# A nanobody on the helices of bacteriohemerythrin

The starting design is a 124-residue nanobody that rests all three of its CDR loops against the helices of its target, bacteriohemerythrin from Variovorax.

Target sequence: MGSATSTSAAFAWTDDLRLGWAPMDAIHEEFVELVRSLLSALPEEISEKLQAIRTHTEQHFAEEERWMDESGFPARSCHAEEHAAVLASMAGVTRKVAAGHVEAARDLARALIDWFPSHAGYLDSALAQWLCKQHLGGQPVVLRRSIAAPSQLTPETLGIQAC

Starting nanobody: QVQLQESGGGLVQAGGSLRLSCAASGRTDVIFNVGWFRQAPGKEREFVAAVNWISGNTYYADSVKGRFTISRDNAKNTVFLQMNSLKPEDTAVYYCAGLRNLVVSRSDEDYDYWGKGTQVTVSS

Predicted starting complex, target first:
Amino acid sequence: MGSATSTSAAFAWTDDLRLGWAPMDAIHEEFVELVRSLLSALPEEISEKLQAIRTHTEQHFAEEERWMDESGFPARSCHAEEHAAVLASMAGVTRKVAAGHVEAARDLARALIDWFPSHAGYLDSALAQWLCKQHLGGQPVVLRRSIAAPSQLTPETLGIQAC
Amino acid sequence: QVQLQESGGGLVQAGGSLRLSCAASGRTDVIFNVGWFRQAPGKEREFVAAVNWISGNTYYADSVKGRFTISRDNAKNTVFLQMNSLKPEDTAVYYCAGLRNLVVSRSDEDYDYWGKGTQVTVSS
Repeated sequence: MGSATSTSAAFAWTDDLRLGWAPMDAIHEEFVELVRSLLSALPEEISEKLQAIRTHTEQHFAEEERWMDESGFPARSCHAEEHAAVLASMAGVTRKVAAGHVEAARDLARALIDWFPSHAGYLDSALAQWLCKQHLGGQPVVLRRSIAAPSQLTPETLGIQAC
Repeated sequence: QVQLQESGGGLVQAGGSLRLSCAASGRTDVIFNVGWFRQAPGKEREFVAAVNWISGNTYYADSVKGRFTISRDNAKNTVFLQMNSLKPEDTAVYYCAGLRNLVVSRSDEDYDYWGKGTQVTVSS
């Protein structure tokens, strides 16, 4: 009843989703395409596509958590807890699909469409900025019409706080 | 841990209105959906309404559509249930529940966190 159909129709990889850390942007582009694929899946395709996005997401979150660990990211705990909750959601939908409730997979795709831009723009953006500071000495570079970057980058100026 | 606290219950005449609040505290960043359930004496707990914390999408039981409105205030970590055109059949203890799952559920067994409930009594 309360589905947000306009969000579903517009969900595609665009430069607005780039965070400026190339390995993360690559993983995020793949994620977006898998979500679109799951949303449009035929009923007989759902189990396979659900497994594909679940596998990708496990690897995606593991990579981000490795980056957080290796770089000493201050907000690791909160970020990882949201990751765990998303994976648990996917596991639950997988069980419902296995029990014959295949529409749960489309509900998951719609929920991921709603969740991902907020997650990326807040939590992943903070991580991308942190990683770029440590490897490039500055703000992430996002190649689009215009990007403003702060001149001084600390946890406080980045808005990053430990959980 | 997540704590949920309901408020706003009470006694009201049929046709009247009440607004319930559910204040969330603790590690609320993993709560993706907040729902309201109700339980009348001798009956099973039933779904009333839910809202997705991120999208604002809302969901209602058929019995309350058009009369109840669920909303959220993310800045205050609070969910509201505006109940209009109340009927004696709406008399129940109303529970706020938090769901860690991205996909909303109408089944109370799927919800992870529960408030203590607030009594709503609708008199004839």

Residues are numbered sequentially along each chain, without an antibody numbering scheme. In CDR1, Arg27, Asp29 and Val30 gather around the target's Glu81, while Phe32 lies against its Glu82, Ala85 and Val86. CDR2 meets target Asp114 and Trp115. In CDR3, Asn101, Leu102 and Val103 cover a surface that includes target Ser89 and Leu108, and Asp110 forms a salt bridge with target Lys96.

Every structure and outcome here is computed from models of the interface, and none is measured.

## CDR1 and the target's glutamates

As a result of Thr28→Met, predicted affinity holds. Neither side chain settles against the target, and although the binder's Phe32 loses touch with target Val86, the difference hardly registers. The starting design remains the current lead.

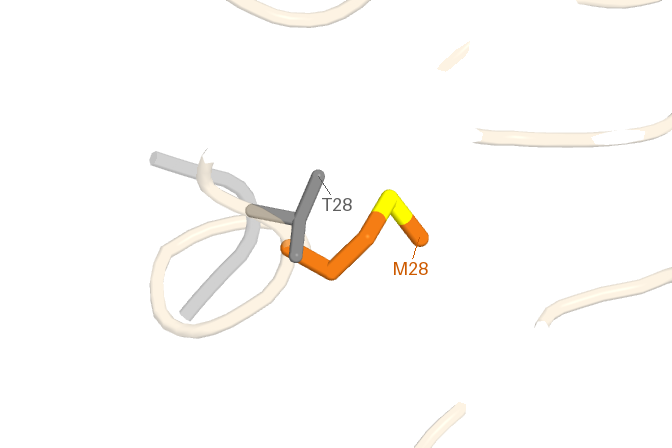
Thr28→Met, with the old side chain gray and the new one orange; target residues, blue in these close-ups, are too distant to appear. These views use one predicted model apiece and draw its polar contacts as dashes; a bond that most other predictions lack is treated as absent in the text.

The candidate bearing Asp29→Val outperforms the current lead in the predictions and takes its place. The aspartate sits near target Glu81, negative beside negative. Valine is uncharged and, in a shifted pose, leans against target Glu82. Relief from repulsion probably helps, as may the new packing.

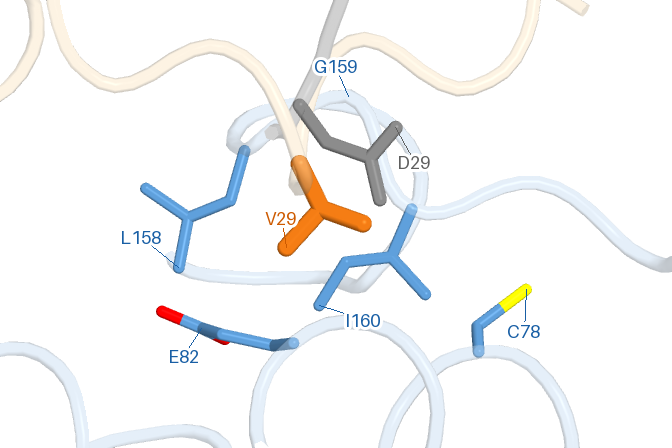
Asp29→Val with target Cys78, Glu82, Leu158, Gly159 and Ile160.

Going by the model, my guess is that Phe32→Ser greatly weakens binding. In the current lead, the ring spans target Glu82, Ala85, Val86 and Trp115. With serine, the binder cannot be placed reliably, which suggests that a small polar group is a poor substitute for so much nonpolar surface. Phe32 stays.

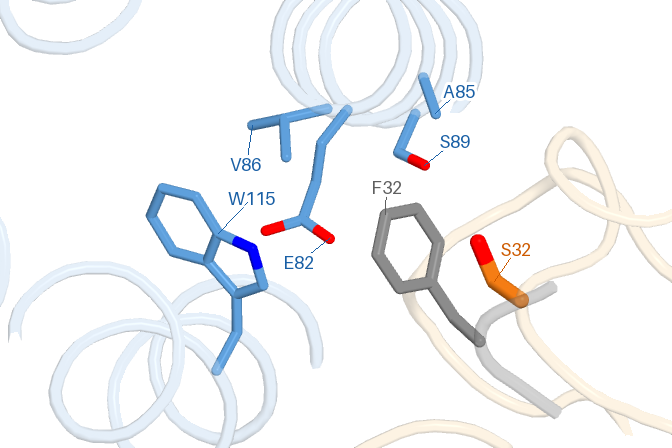
Phe32→Ser with target Glu82, Ala85, Val86, Ser89 and Trp115.

Arg27→Tyr leaves predicted affinity about where it was, and is not kept. Arginine hydrogen-bonds to target Ser77 and forms a salt bridge with Glu81, whereas tyrosine only grazes that area. The binder's Leu102 also loses contact with target Leu112. Exposed salt bridges often add little, because water competes for both charges, and that may apply here.

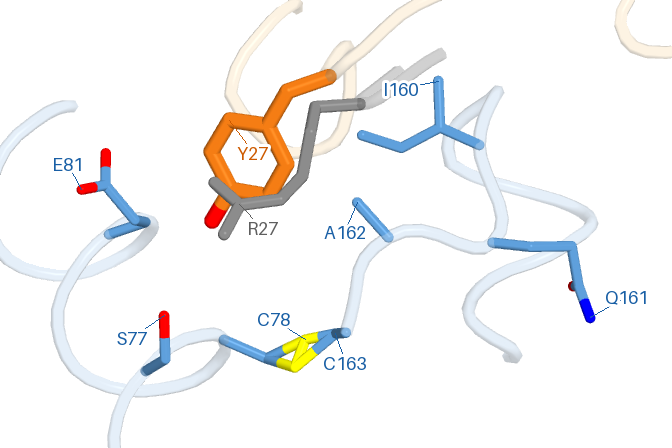
Arg27→Tyr with target Ser77, Cys78, Glu81 and Ile160 through Cys163.

A candidate carrying both Asn33→His and Val34→Ser is predicted to beat the current lead, and both edits go forward. Neither position touches the target consistently, before or after, and the binder's Leu102 loses its packing with target Leu112. The contacts don't explain the gain, and neither edit can be credited alone.

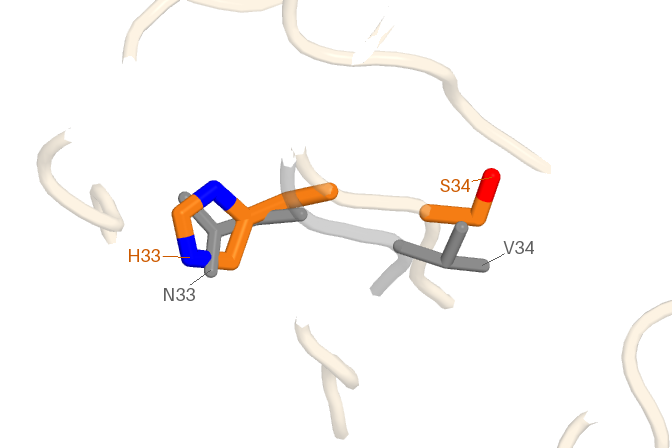
Asn33→His and Val34→Ser, with no target residue near enough to draw.

## CDR2 and the target's Asp114

I expect from the modelling that Ser55→Asp weakens binding. Serine rests against target Asp114. Aspartate keeps that contact but brings a second negative charge to it, so repulsion is the likely cost. The current lead keeps its serine.

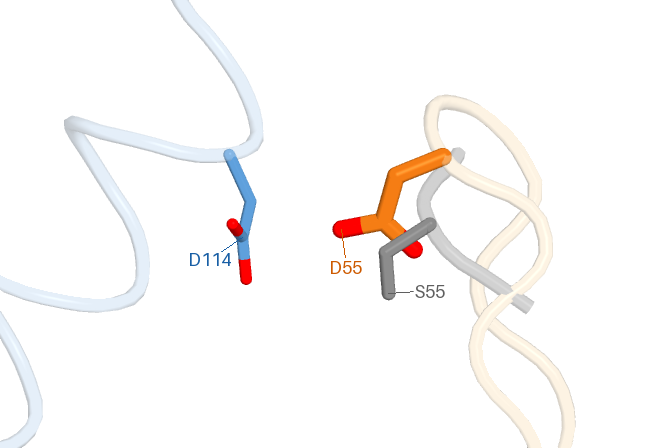
Ser55→Asp beside target Asp114.

With Ile54→Val, computed affinity holds. Isoleucine packs against target Trp115 and Leu158, while valine, one carbon smaller, merely brushes them and their neighbors. Snug packing here seems to matter little, and the current lead is unchanged.

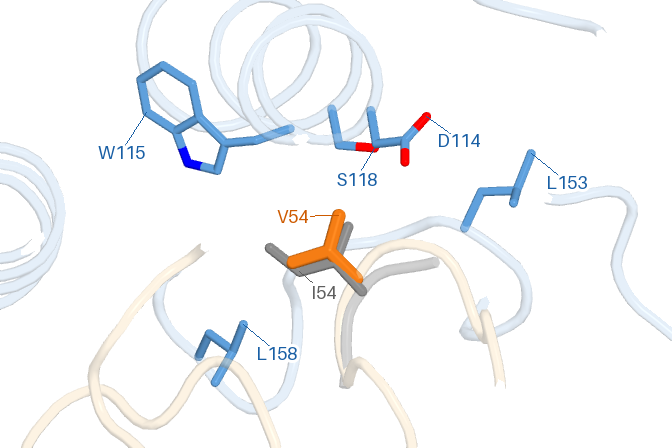
Ile54→Val with target Asp114, Trp115, Ser118, Leu153 and Leu158.

The binder bearing Ser55→His and, in CDR3, Ser105→Glu performs like the current lead in the model. Histidine keeps the contact with target Asp114, and glutamate forms a salt bridge with target Lys96, where serine had no lasting partner.

The pose shifts too. The binder's Leu102 gains target Ala111 and Leu112, but its Arg100 lets go of target Glu81 and Ala85, and its Asn101 stops packing against Ser89. Gains and losses may cancel, and neither edit is kept.

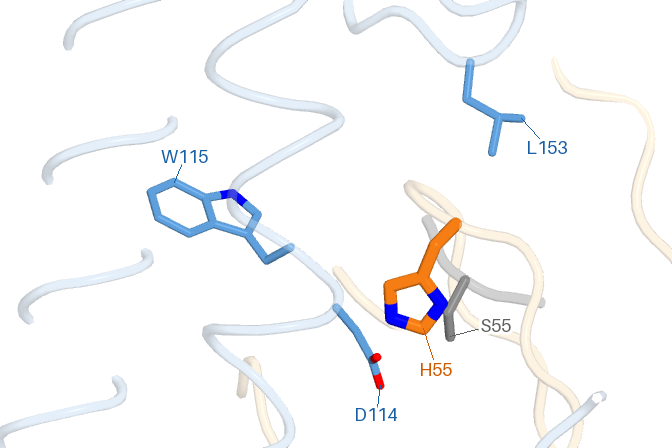
Ser55→His with target Asp114, Trp115 and Leu153.

## The rim of the interface

My guess from the prediction is that Asp110→Gly leaves binding unchanged. By now this CDR3 aspartate only skims target Lys96, so there is probably little to lose. Glycine makes no regular contact, while the binder's framework Asn74 gains packing and a backbone hydrogen bond with target Glu156. The current lead stands.

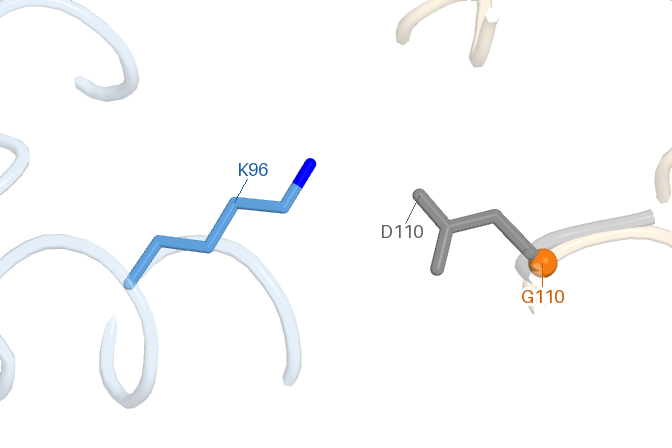
Asp110→Gly near target Lys96.

After Gly26→Trp in CDR1, modelled affinity stays level. Glycine has no stable contact, whereas tryptophan reaches target Gln161 in a shifted pose. A large ring against a polar loop residue apparently buys little, and the edit is set aside.

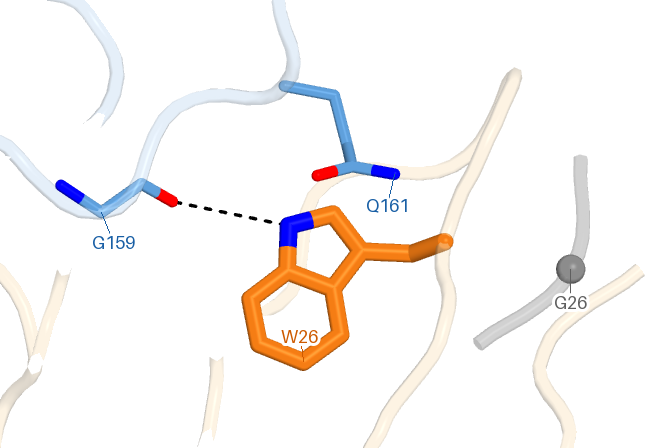
Gly26→Trp with target Gly159 and Gln161, the old binder laid onto the new pose.

The candidate with Thr28→Ser is predicted to match the current lead, which stays in place. Threonine now rests on target Gln161, while serine comes only loosely near target Cys78, Glu81 and Cys163. Together with the methionine result, this suggests a tolerant position.

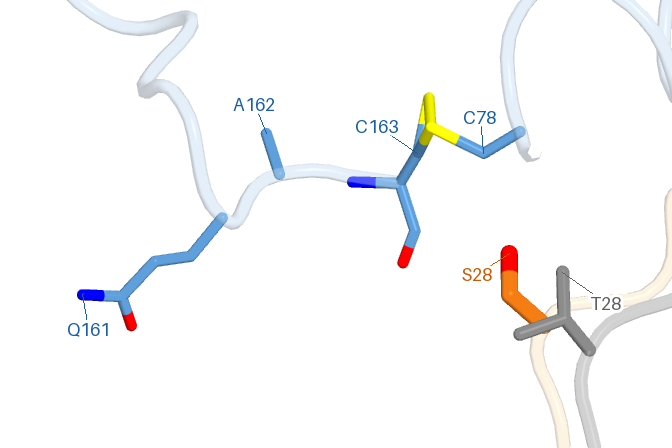
Thr28→Ser with target Cys78, Gln161, Ala162 and Cys163.

## CDR3 and the helical face

I read the prediction for Asn101→Tyr with Leu102→Thr as much weaker binding, and the pair is dropped. Asn101 packs against target Ser89. Leu102 nestles among target Val86, Ser89 and Trp115, with a backbone hydrogen bond to Ser89. The edited binder finds no dependable pose. Threonine may fill this greasy site poorly, or tyrosine may crowd the helix; this candidate cannot separate the two.

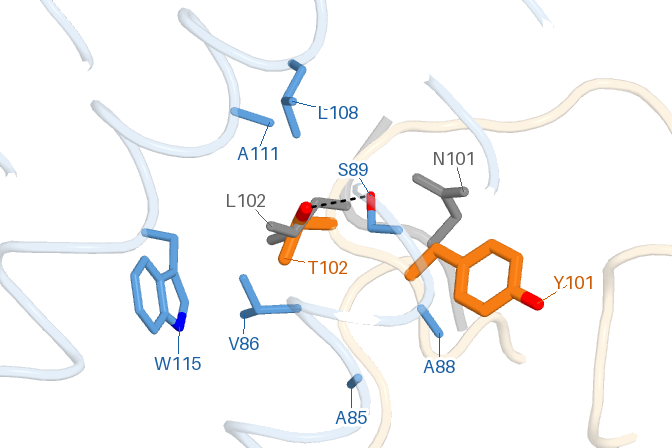
Asn101→Tyr and Leu102→Thr with target residues including Val86, Ser89, Leu108 and Trp115.

Following Asn101→His, predicted affinity is steady. Histidine lies against target Ser89 as asparagine does, and the binder's Thr28 picks up target Ala162 and Cys163. Position 101 can evidently take a small polar ring, but the current lead retains asparagine.

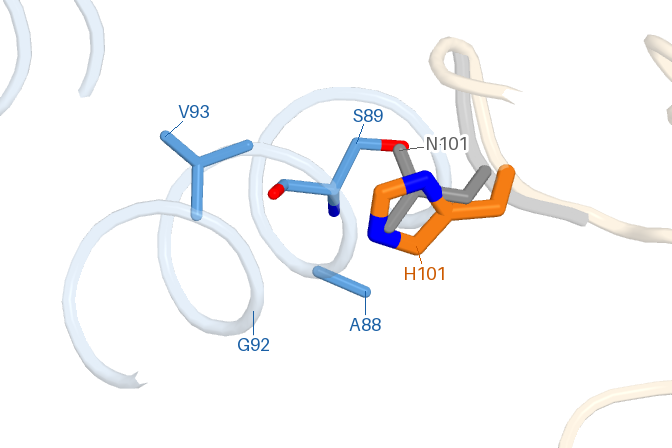
Asn101→His with target Ala88, Ser89, Gly92 and Val93.

The binder bearing Ser105→Gly comes out even with the current lead in the calculations. Neither residue has a lasting target contact, so the hydroxyl appears dispensable. The edit is not carried forward.

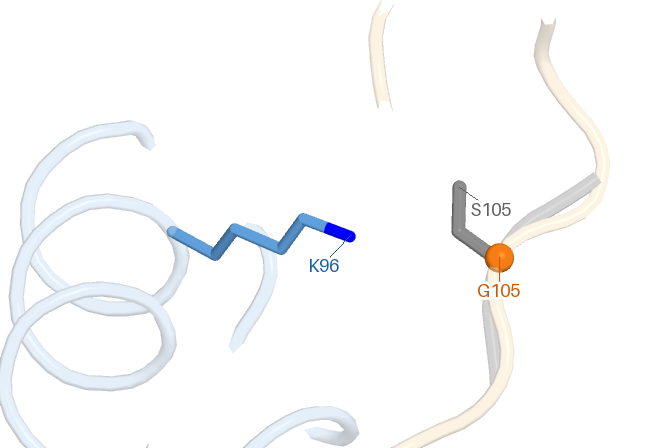
Ser105→Gly near target Lys96.

My model-based guess is that Val30→Ile in CDR1, combined with Leu102→Tyr, sharply weakens binding. Val30 fits against target Glu81, Glu82 and Ala85, and Leu102 against Val86, Ser89 and Trp115. With both enlarged, no trustworthy pose emerges. Crowding is plausible at either position, and neither edit is kept.

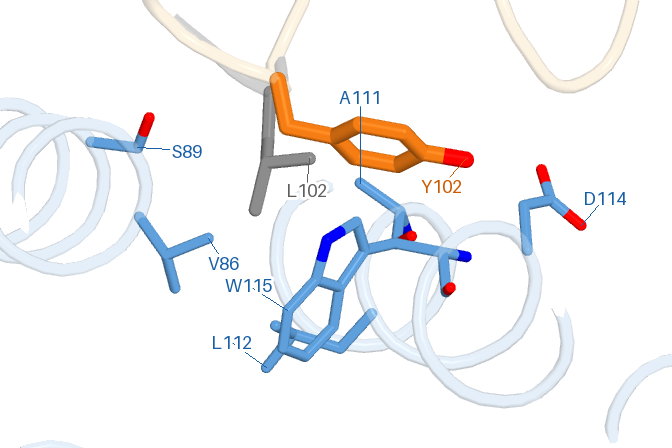
Leu102→Tyr, laid onto the earlier design's pose, with target residues including Val86, Ser89, Leu112 and Trp115.

As a result of Val103→Leu, predicted affinity increases, and this candidate becomes the current lead. Valine packs against target Asp107 and Leu108. The longer leucine keeps both and also reaches target Val93, so it probably buries more of this largely nonpolar patch.

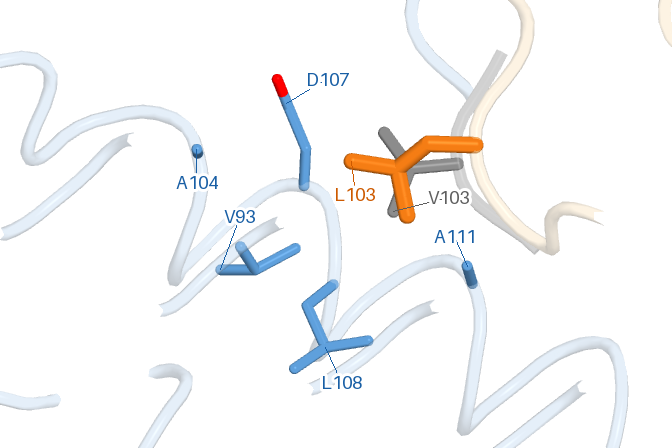
Val103→Leu with target Val93, Ala104, Asp107, Leu108 and Ala111.

The candidate bearing Leu102→Ser falls far behind the current lead in the predictions and is discarded. Leucine's contacts with target Val86, Ser89 and Trp115 give way to a different pose, in which serine hydrogen-bonds to target Glu82 and Trp115. Those bonds apparently cannot replace the nonpolar packing. This edit isolates position 102, and suggests that losing leucine could also account for both earlier paired results.

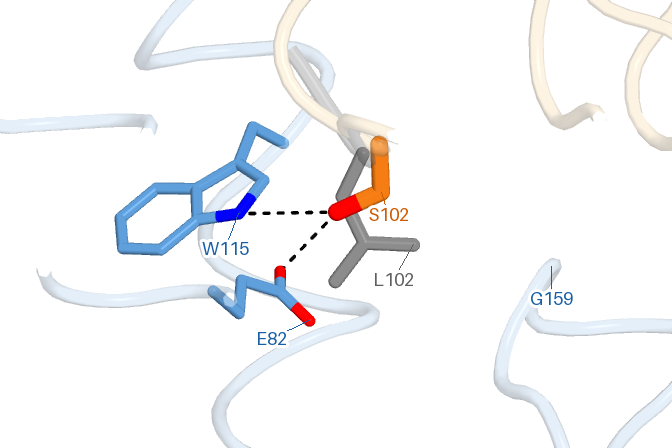
Leu102→Ser with target Glu82, Trp115 and Gly159, the old binder laid onto the new pose.

## What the target wants at the interface

The best design carries Asp29→Val, Asn33→His, Val34→Ser and Val103→Leu. It is predicted to bind far better than the starting nanobody, and its interface is modelled with confidence.

Final nanobody: QVQLQESGGGLVQAGGSLRLSCAASGRTVVIFHSGWFRQAPGKEREFVAAVNWISGNTYYADSVKGRFTISRDNAKNTVFLQMNSLKPEDTAVYYCAGLRNLLVSRSDEDYDYWGKGTQVTVSS

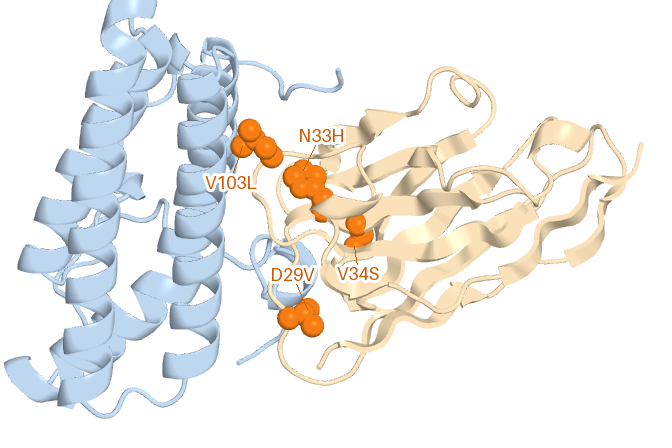
The whole final complex, with the target pale blue, the binder pale orange and the side chains that differ from the start as orange spheres.

The predictions favor a nonpolar core built on the binder's Phe32 and Leu102, both against target Val86 and Trp115. That means keeping a large hydrophobic side chain at 32 and leucine at 102, whose backbone also hydrogen-bonds to target Ser89. Beside them, position 103 does better with leucine, long enough to span target Val93 and Leu108.

Near the target's Glu81, Glu82 and Asp114, the models prefer uncharged residues to aspartate, with valine at binder position 29 and serine at 55. They also favor His33 and Ser34 as a pair, for reasons the contacts leave open. Binder positions 26, 27, 28, 54, 101, 105 and 110 each tolerate at least one substitution without a predicted gain.

What the predictions argue against is putting a small polar side chain at 32 or 102, or a negative charge beside the target's acidic residues.